# Fitting a minibinder to a Streptomyces CAP domain

A tryptophan sits on a helix of our target, with hydrophobic strand residues on one side and cysteine-bearing loops on the other. The target is a CAP domain-containing protein from Streptomyces tubercidicus, and our binder has 93 residues. Every structure and outcome here is a computed prediction, with no laboratory measurement behind it.

Target sequence: MNKACVEHGCAPLHRDPRLDKAARLHSQDMAAHSHYSHTSTNGKGPKERMEAQGYDDASGENVDAWPTTPQGAFDAWMHSSGHRAQILACRSKGTGIGVALGGKHRAYWTQDFGYK

Starting binder: SLEELASRFFSYFFNALRTGIINSKKVANKYLASLFGFGMVDEAEKQLEKFKDKISEEDYKKYKEFARKIRENPTKFVKKDVLEELLKFLEEQ

The two are predicted to dock like this:
Amino acid sequence: MNKACVEHGCAPLHRDPRLDKAARLHSQDMAAHSHYSHTSTNGKGPKERMEAQGYDDASGENVDAWPTTPQGAFDAWMHSSGHRAQILACRSKGTGIGVALGGKHRAYWTQDFGYK
Amino acid sequence: SLEELASRFFSYFFNALRTGIINSKKVANKYLASLFGFGMVDEAEKQLEKFKDKISEEDYKKYKEFARKIRENPTKFVKKDVLEELLKFLEEQ
Repeated sequence: MNKACVEHGCAPLHRDPRLDKAARLHSQDMAAHSHYSHTSTNGKGPKERMEAQGYDDASGENVDAWPTTPQGAFDAWMHSSGHRAQILACRSKGTGIGVALGGKHRAYWTQDFGYK
Repeated sequence: SLEELASRFFSYFFNALRTGIINSKKVANKYLASLFGFGMVDEAEKQLEKFKDKISEEDYKKYKEFARKIRENPTKFVKKDVLEELLKFLEEQ
């Protein structure tokens, strides 16, 4: 863990309010409908959600459900090669993060990424 | 809210992870504070000792206080007041 943390060498992501909003709305949709997917209940995918907020350079998305604590969500993302790879993709420049509670100690997390 | 506070610590940690460079007081404090904010207190203290030459003695003592507060409730979210203290600490850096 420590080596990956200090040795990767990408530029930092900047938070983009358009990506924050896209991520928050998707987390809220998942929580409201108990629906865990990259696809929203209205059929829209990550690219379309980011475009709806005026961001047209989508590069990726992480979602997670079920971890009821931030530590749980963090551990799940750190132990998933797919989620970790999205976080470490050097071509991504922007990000947004959203979380929503889905009732009794459930949380739905979304992190969106973009090239700009 | 607690969710918004946790999301901020996600951003701090992910950028420390991406850059891999902990070579200044400001970057070291963001990295260390994120570990405490996630409740990873054992790992946070290990990293604190590794990077203590990048932070002040006052900051080091503050982190030991955070470690104690977090260990009092190890199975739950880090309490909101502790997360707010961590964010205030970072803003003062």

The binder's first helix lies across the site, placing Phe10 and Phe14 against that tryptophan, the target's Trp77. Each candidate is built on the best design so far, the baseline, and compared with it. Mutated residues always belong to the binder, and the partners they touch to the target.

## Serine 7 to histidine, asparagine 15 to methionine, glutamate 43 to threonine

Ser7 rests on the target's Ile97, Asn15 touches Pro12 and hydrogen-bonds to the Leu13 backbone, and Glu43 grazes Asn2. This candidate ranks worse and cannot be placed reliably. Methionine's side chain cannot replace asparagine's hydrogen bond, which may contribute.

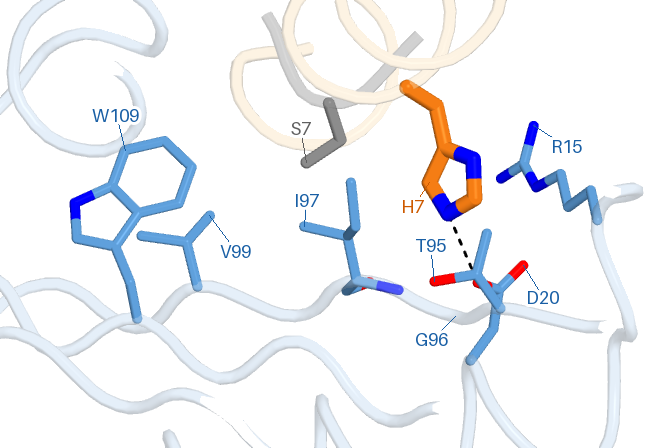
Serine 7 to histidine, with the old side chain gray, the new one orange, and target residues including Arg15 and Ile97 blue. Throughout, dashed lines are the polar contacts of just the one model drawn; the description keeps to bonds found in a majority of the models.

## Threonine 19 to glutamine, phenylalanine 38 to serine, phenylalanine 77 to lysine

Thr19 meets the target's Gly9 and Pro12, while Phe38, on helix 2, and Phe77, in a loop, both lean on Pro70. Predicted binding is weaker, and no dependable arrangement emerges. Trading two rings for polar groups plausibly removes hydrophobic support.

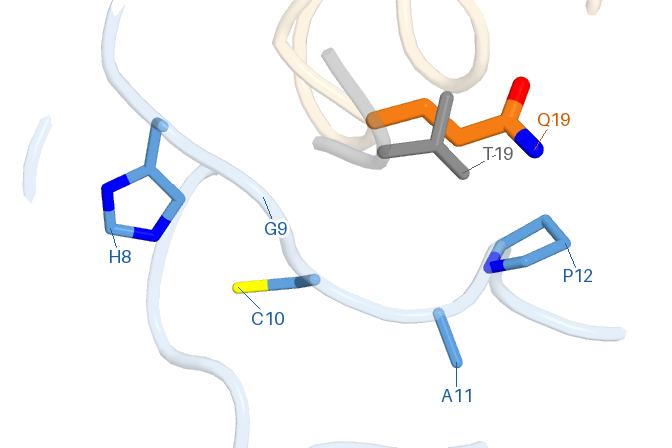
Threonine 19 to glutamine, beside the target's His8 through Pro12.

## Alanine 6 to leucine, phenylalanine 10 to isoleucine, phenylalanine 14 to leucine

Ala6 touches the target's Pro70. Both phenylalanines press on Trp77, with Phe10 also reaching Ile97 and Trp109, and Phe14 reaching Ile87 and Gln111. The candidate ranks far better, and all three mutations enter the baseline.

Leu6 now meets Val99, Ile10 fits against Trp66, Trp77 and Ile97, and Leu14 keeps Ile87 and Gln111. The binder's Leu2 gains Leu101, Phe13 gains Trp77, and Ser7 hydrogen-bonds to Arg15. Redistributing hydrophobic bulk may seat the helix better, though no single mutation can take the credit.

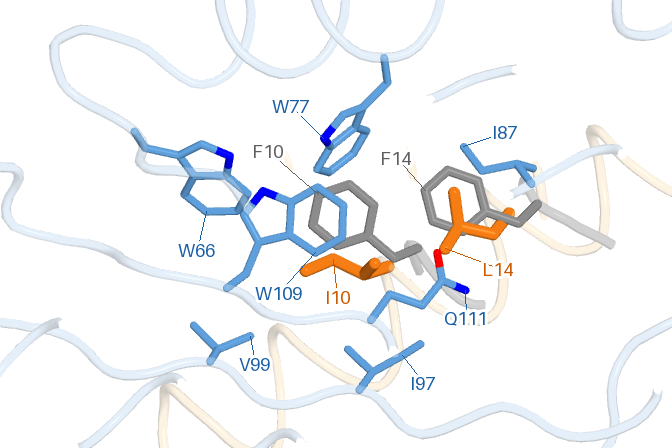
Phenylalanine 10 to isoleucine and phenylalanine 14 to leucine, among the target's Trp66, Trp77, Ile87 and Ile97.

## Glutamate 3 to glycine, leucine 14 to tyrosine, leucine 17 to isoleucine

Glu3 lies on the target's Val99 and Leu101, Leu14 on Ile87 and Gln111, and Leu17 on Met78 and Ile87. This combination scores below the baseline. Tyr14 adds Trp77, but Gly3 and Ile17 make only glancing contact, so looser packing near both ends of the helix probably outweighs that gain.

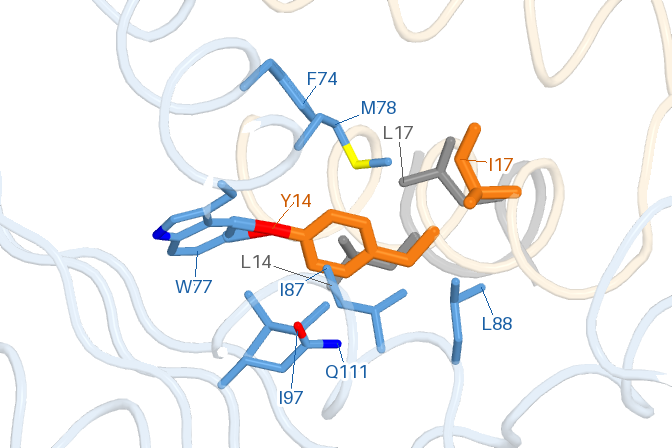
Leucine 14 to tyrosine and leucine 17 to isoleucine, near the target's Trp77, Met78 and Ile87.

## Leucine 2 to methionine, glutamate 3 to arginine, isoleucine 10 to leucine

Leu2 and Glu3 share the target's Leu101, and Ile10 contacts Trp66, Trp77 and Ile97. Predicted binding is much weaker. Without a trustworthy placement, we cannot tell whether the charge reversal or the altered hydrophobic shapes matter more.

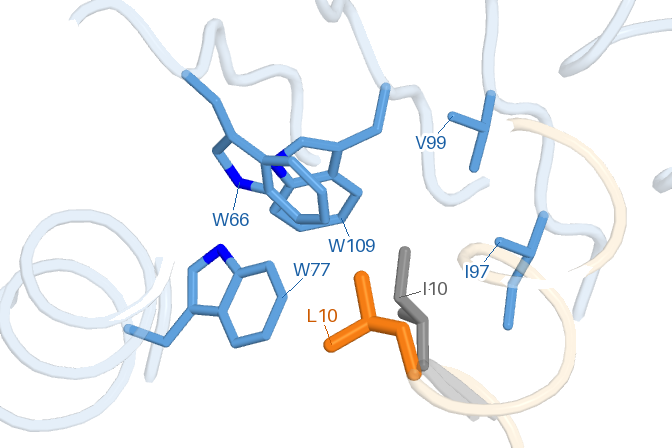
Isoleucine 10 to leucine, overlaid on the baseline's pose near the target's Trp66, Trp77 and Ile97.

## Serine 11 to valine, leucine 14 to tryptophan, phenylalanine 77 to methionine

Ser11 brushes the target's Arg15 and Ile97, Leu14 meets Ile87 and Gln111, and Phe77 now rests on Trp66 and Leu101. The candidate ranks far worse, and its position is uncertain. Tryptophan may be too bulky at 14, and methionine lacks the flat face of Phe77.

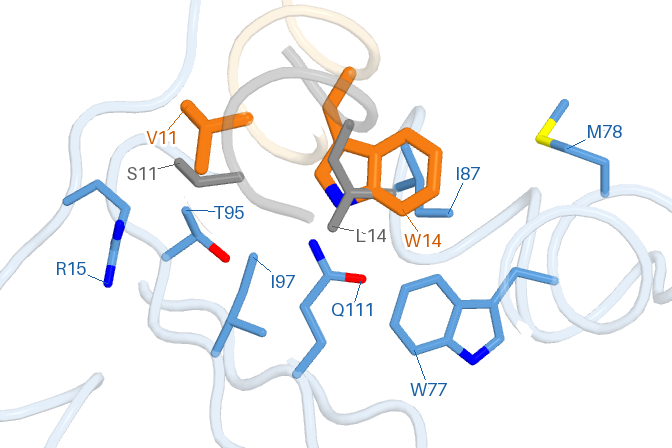
Leucine 14 to tryptophan and serine 11 to valine, near the target's Arg15, Trp77 and Ile87.

## Isoleucine 10 to leucine, serine 11 to threonine, lysine 50 to leucine

Ile10 sits against the target's Trp66, Trp77 and Ile97, Ser11 skims Arg15, and Lys50 has no lasting partner. These mutations are predicted to weaken binding. Leu10 trades Trp66 for Trp109 and Gln111, and Thr11 settles on Arg15. The binder's Leu14 loses Gln111 and Phe38 loses Trp77, suggesting that even conservative swaps can disturb neighbouring packing.

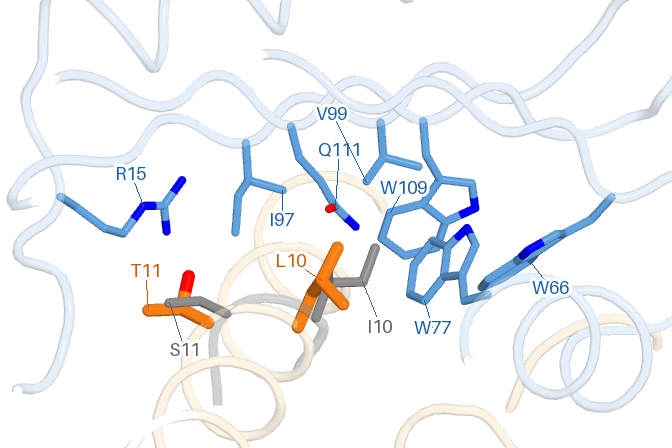
Isoleucine 10 to leucine and serine 11 to threonine, with the target's Arg15, Trp66, Trp109 and Gln111.

## Arginine 18 to valine, glutamine 47 to leucine

Arg18 hydrogen-bonds to the target's backbone at Ala11, Ile87, Ala89 and Ser92, whereas Gln47 makes no consistent contact. The pair scores far below the baseline, with no convincing placement. The likely loss is arginine's guanidinium group, which can donate to several backbone carbonyls at once. Valine's short side chain has no donors.

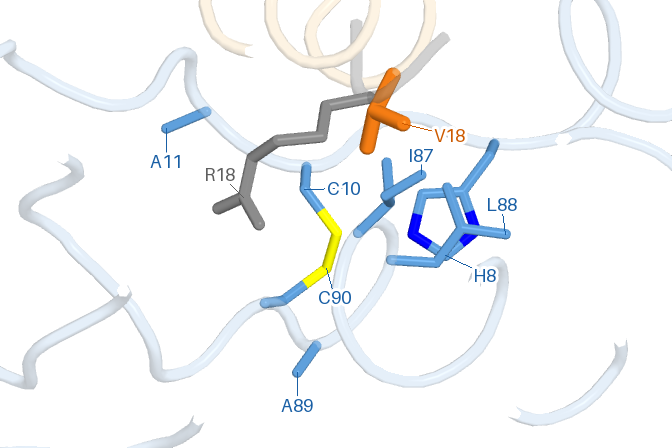
Arginine 18 to valine, overlaid on the baseline's pose near the target's Cys10, Ala11, Ile87 and Ala89.

## Serine 11 to tryptophan, alanine 28 to valine

Ser11 lightly touches the target's Arg15 and Ile97, and Ala28, on helix 2, has no regular partner. Predicted binding is stronger, so both mutations carry forward.

Trp11 lies against Arg15 and Ile97 and hydrogen-bonds to the Leu13 backbone, while the binder's Ile21 gains Met1 and Val6. An indole offers both a broad face and a hydrogen-bond donor. It is the likelier contributor, since Val28 still lacks a partner, but the two are not tested separately.

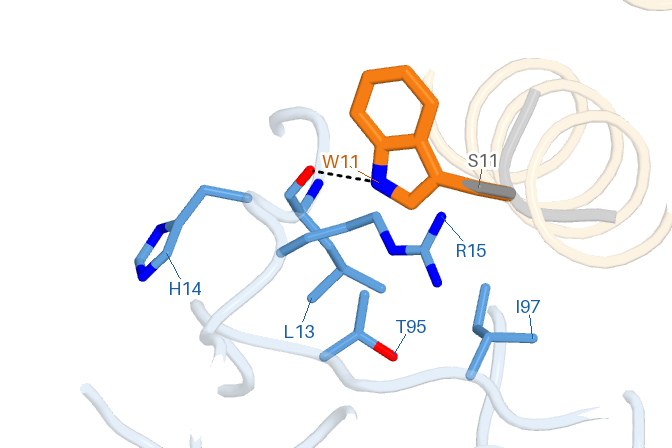
Serine 11 to tryptophan, beside the target's Leu13, Arg15 and Ile97.

## Leucine 14 to valine, phenylalanine 77 to glycine

Leu14 contacts the target's Ile87 and Gln111, and Phe77 covers Trp66, Leu101 and Ala107. This candidate ranks worse. Val14 keeps both partners, but Gly77 merely grazes Pro70, which points to the missing ring as the main cost.

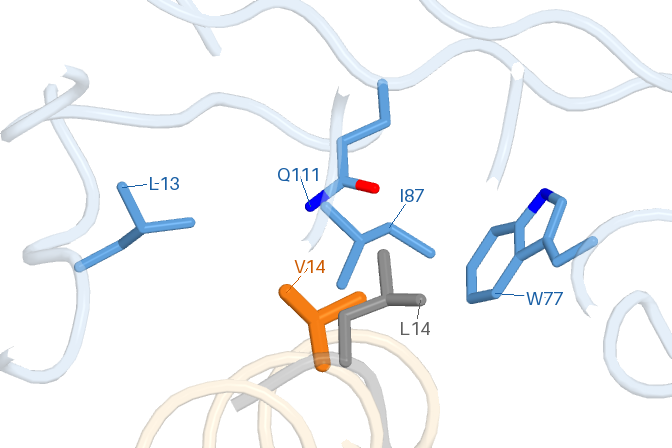
Leucine 14 to valine, near the target's Ile87 and Gln111.

## Asparagine 15 to tyrosine, arginine 18 to tyrosine, lysine 76 to tyrosine

Asn15 and Arg18 hydrogen-bond to the target's backbone, and Lys76 lies against Arg106. The result scores below the baseline, and the binder shifts. Tyr15 loses steady contact, Tyr18 exchanges arginine's network for a hydrogen bond to Gln111, and Tyr76 reaches Trp66, Pro67 and Thr68. The binder's Trp11 also loses its bond to Leu13. Apparently the new aromatic contacts cannot repay the lost backbone bonds.

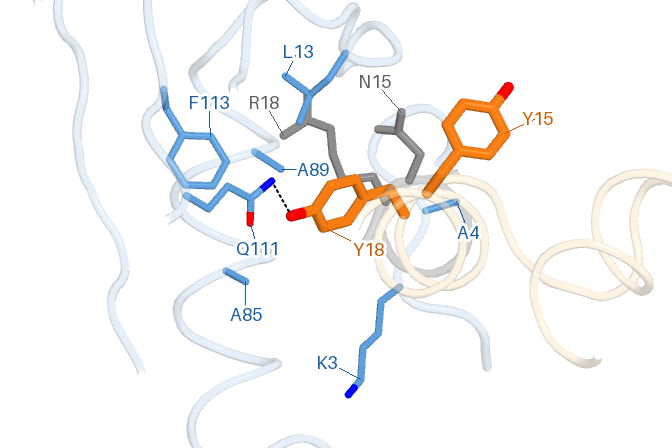
Arginine 18 to tyrosine and asparagine 15 to tyrosine, with the target's Leu13, Ala89 and Gln111.

## Phenylalanine 38 to tyrosine, glutamate 43 to glutamine, lysine 50 to arginine

Phe38 leans on the target's Trp77, while Glu43 and Lys50, on helix 3, brush Phe74 and Met1 respectively. The mutations are predicted to weaken binding greatly. Tyr38 moves to Trp66, Gln43 still brushes Phe74, and Arg50 has no stable partner. The binder's Phe13 also loses Met78. An added hydroxyl may suit the hydrophobic surroundings of position 38 poorly.

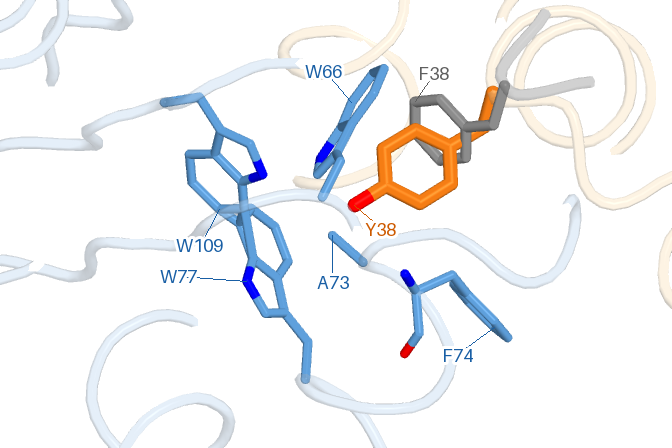
Phenylalanine 38 to tyrosine, among the target's Trp66, Trp77 and Trp109.

## Isoleucine 10 to phenylalanine, glycine 20 to lysine

Ile10 now touches the target's Trp77, Ile97 and Trp109, and Gly20, just past helix 1, shares a backbone hydrogen bond with His8. The candidate ranks far worse. Phe10 keeps the same partners, but Lys20 rests on Gly9 without the His8 bond, and the binder's Leu6, Phe13 and Arg18 each lose packing. Glycine may permit a turn that lysine resists, although the ring could contribute too.

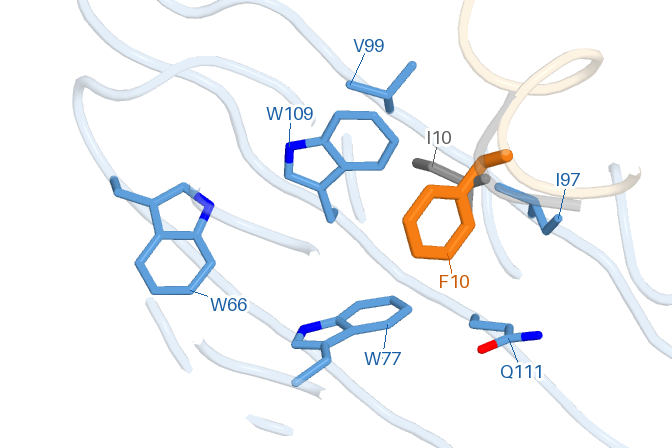
Isoleucine 10 to phenylalanine, against the target's Trp77, Ile97 and Trp109.

## Tyrosine 31 to glutamine, phenylalanine 77 to tyrosine

Tyr31, on helix 2, meets the target's Met1, and Phe77 covers Trp66, Leu101 and Ala107. Predicted binding is far weaker. Gln31 lets go of Met1, as do the binder's Leu17 and Ile21. Tyr77 keeps Leu101 but swaps its other partners for Pro70. Either disruption could explain the drop.

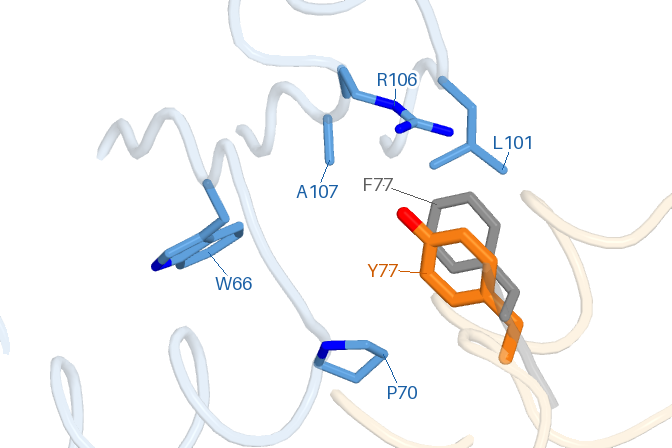
Phenylalanine 77 to tyrosine, near the target's Trp66, Pro70 and Leu101.

## Isoleucine 10 to phenylalanine, phenylalanine 38 to leucine, threonine 75 to glutamate

Ile10 and Phe38 both touch the target's Trp77, and the loop residue Thr75 has no persistent contact. This candidate scores above the baseline and replaces it.

Phe10 contacts Trp77, Ile97, Trp109 and Gln111, Leu38 moves to Trp109, and Glu75 reaches Thr69. The binder's Leu6 switches from Val99 to Trp109. Notice that the same mutation at 10 fares badly alongside Lys20, so context matters. Perhaps the smaller Leu38 leaves room for the ring, though Glu75 may also help.

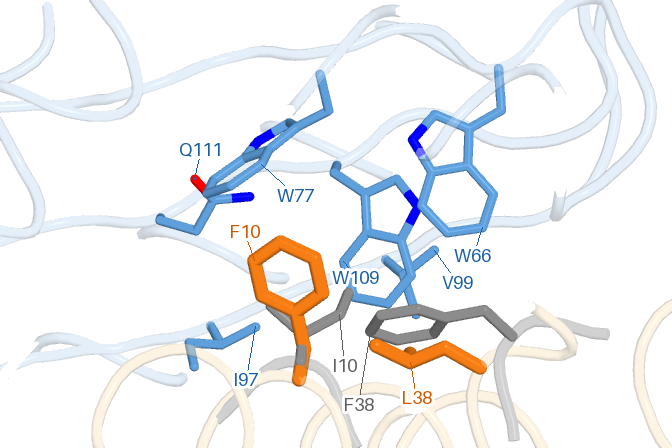
Isoleucine 10 to phenylalanine and phenylalanine 38 to leucine, with the target's Trp77, Ile97 and Trp109.

## Leucine 14 to phenylalanine, valine 41 to glutamine, proline 74 to tyrosine

Leu14 sits against the target's Ile87 and Ile97, Val41 grazes Gln71, and Pro74 skims Thr69 and Pro70. The combination ranks far worse. Phe14 spreads to Leu13, Gln111 and Phe113, Gln41 changes little, and Tyr74 finds no lasting partner. Meanwhile the binder's Trp11 loses its Leu13 hydrogen bond and Arg18 its packing against Ile87. The ring may crowd these neighbours, and removing proline may loosen the binder's loop.

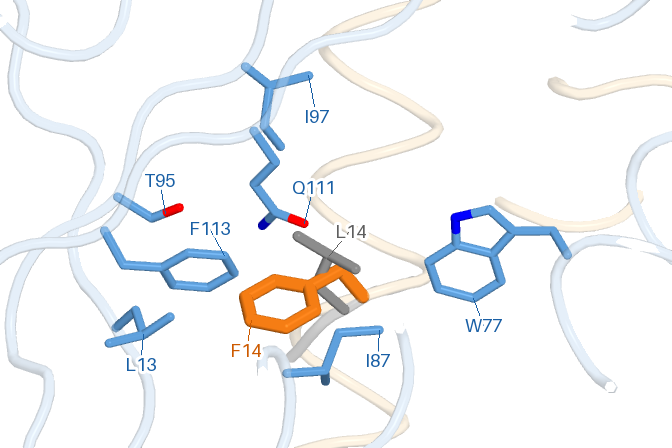
Leucine 14 to phenylalanine, among the target's Leu13, Ile87, Gln111 and Phe113.

## Leucine 17 to isoleucine, leucine 38 to phenylalanine, phenylalanine 77 to tyrosine

Leu17 bridges the target's Trp77 and Ile87, Leu38 meets Trp109, and Phe77 nestles among Trp66, Pro70, Leu101, Arg106 and Ala107. These mutations are predicted to weaken binding sharply. Ile17 loses Trp77, Phe38 turns to Trp66, and Tyr77 packs against Leu101 alone. Its new hydrogen bond to the Arg106 backbone seems too little compensation, and the binder's Lys76 now brings a like charge near that arginine.

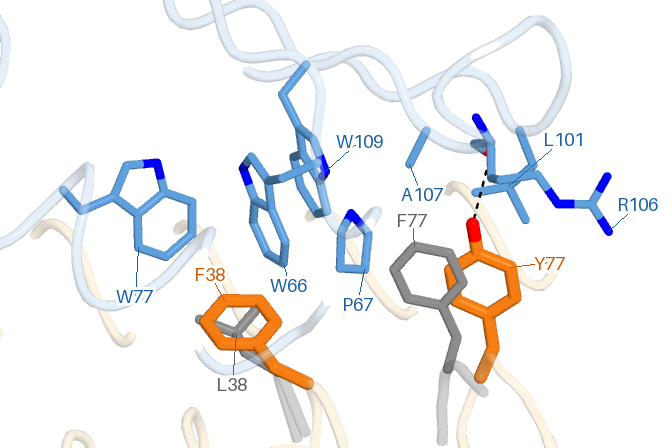
Phenylalanine 77 to tyrosine and leucine 38 to phenylalanine, with the target's Trp66, Leu101, Arg106 and Trp109.

## Serine 7 to valine, threonine 19 to glutamine, leucine 38 to serine

Ser7 touches the target's Ile97, Thr19 touches Pro12, and Leu38 touches Trp109. The candidate scores far below the baseline. Val7 adds Gly98 and Val99, Gln19 keeps Pro12, and Ser38 leaves Trp109 for Trp66. The binder's Trp11 and Arg18 lose hydrogen bonds to Leu13 and Gly9 respectively. Those losses, with less hydrophobic bulk at 38, probably outweigh the added packing.

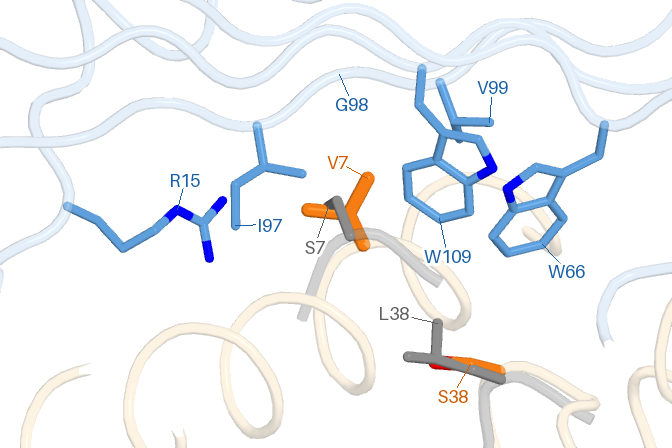
Serine 7 to valine and leucine 38 to serine, near the target's Trp66, Ile97, Val99 and Trp109.

## What this target wants from a binder

The best design is the candidate that brings together Phe10, Leu38 and Glu75. It inherits Leu6, Trp11, Leu14 and Val28, and ranks far better than the start, with a confidently predicted interface.

Final binder: SLEELLSRFFWYFLNALRTGIINSKKVVNKYLASLFGLGMVDEAEKQLEKFKDKISEEDYKKYKEFARKIRENPEKFVKKDVLEELLKFLEEQ

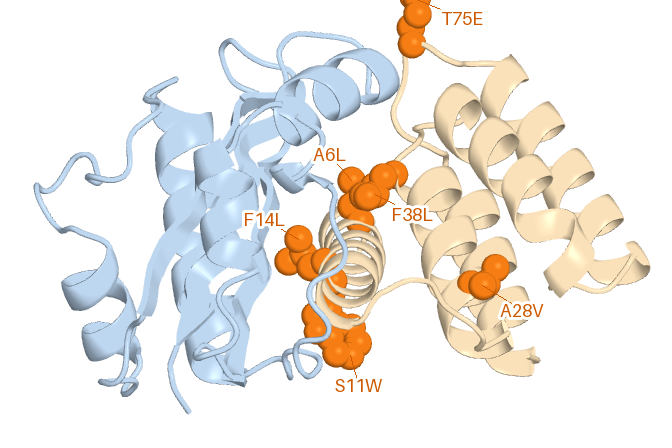
The final complex, with the target pale blue, the binder pale orange, and side chains that differ from the start as orange spheres.

Because mutations always arrive in groups, each preference is an inference. The predictions favor a hydrophobic face on helix 1, with Leu6, Phe10, Phe13, Leu14 and Leu17 covering the target's Trp77, Ile87, Ile97 and Trp109. Bulk seems to need balancing: the improved designs pair Ile10 with Phe38, or Phe10 with Leu38, and all keep leucine at 14.

Beside that face, the predictions favor hydrogen-bond donors for the target's exposed backbone: the binder's Trp11 and Asn15 for Leu13, and Arg18 for Ala11, Ile87, Ala89 and Ser92. At the other end, they favor the plain ring of the binder's Phe77 against the target's Trp66 and Leu101.

They disfavor designs that put aromatics at 14, put hydroxyls at 38 or 77, branch position 17 closer to the backbone, or replace Arg18 or Gly20. Extra packing appears to help predicted binding only while the hydrogen bonds to the target's backbone stay in place.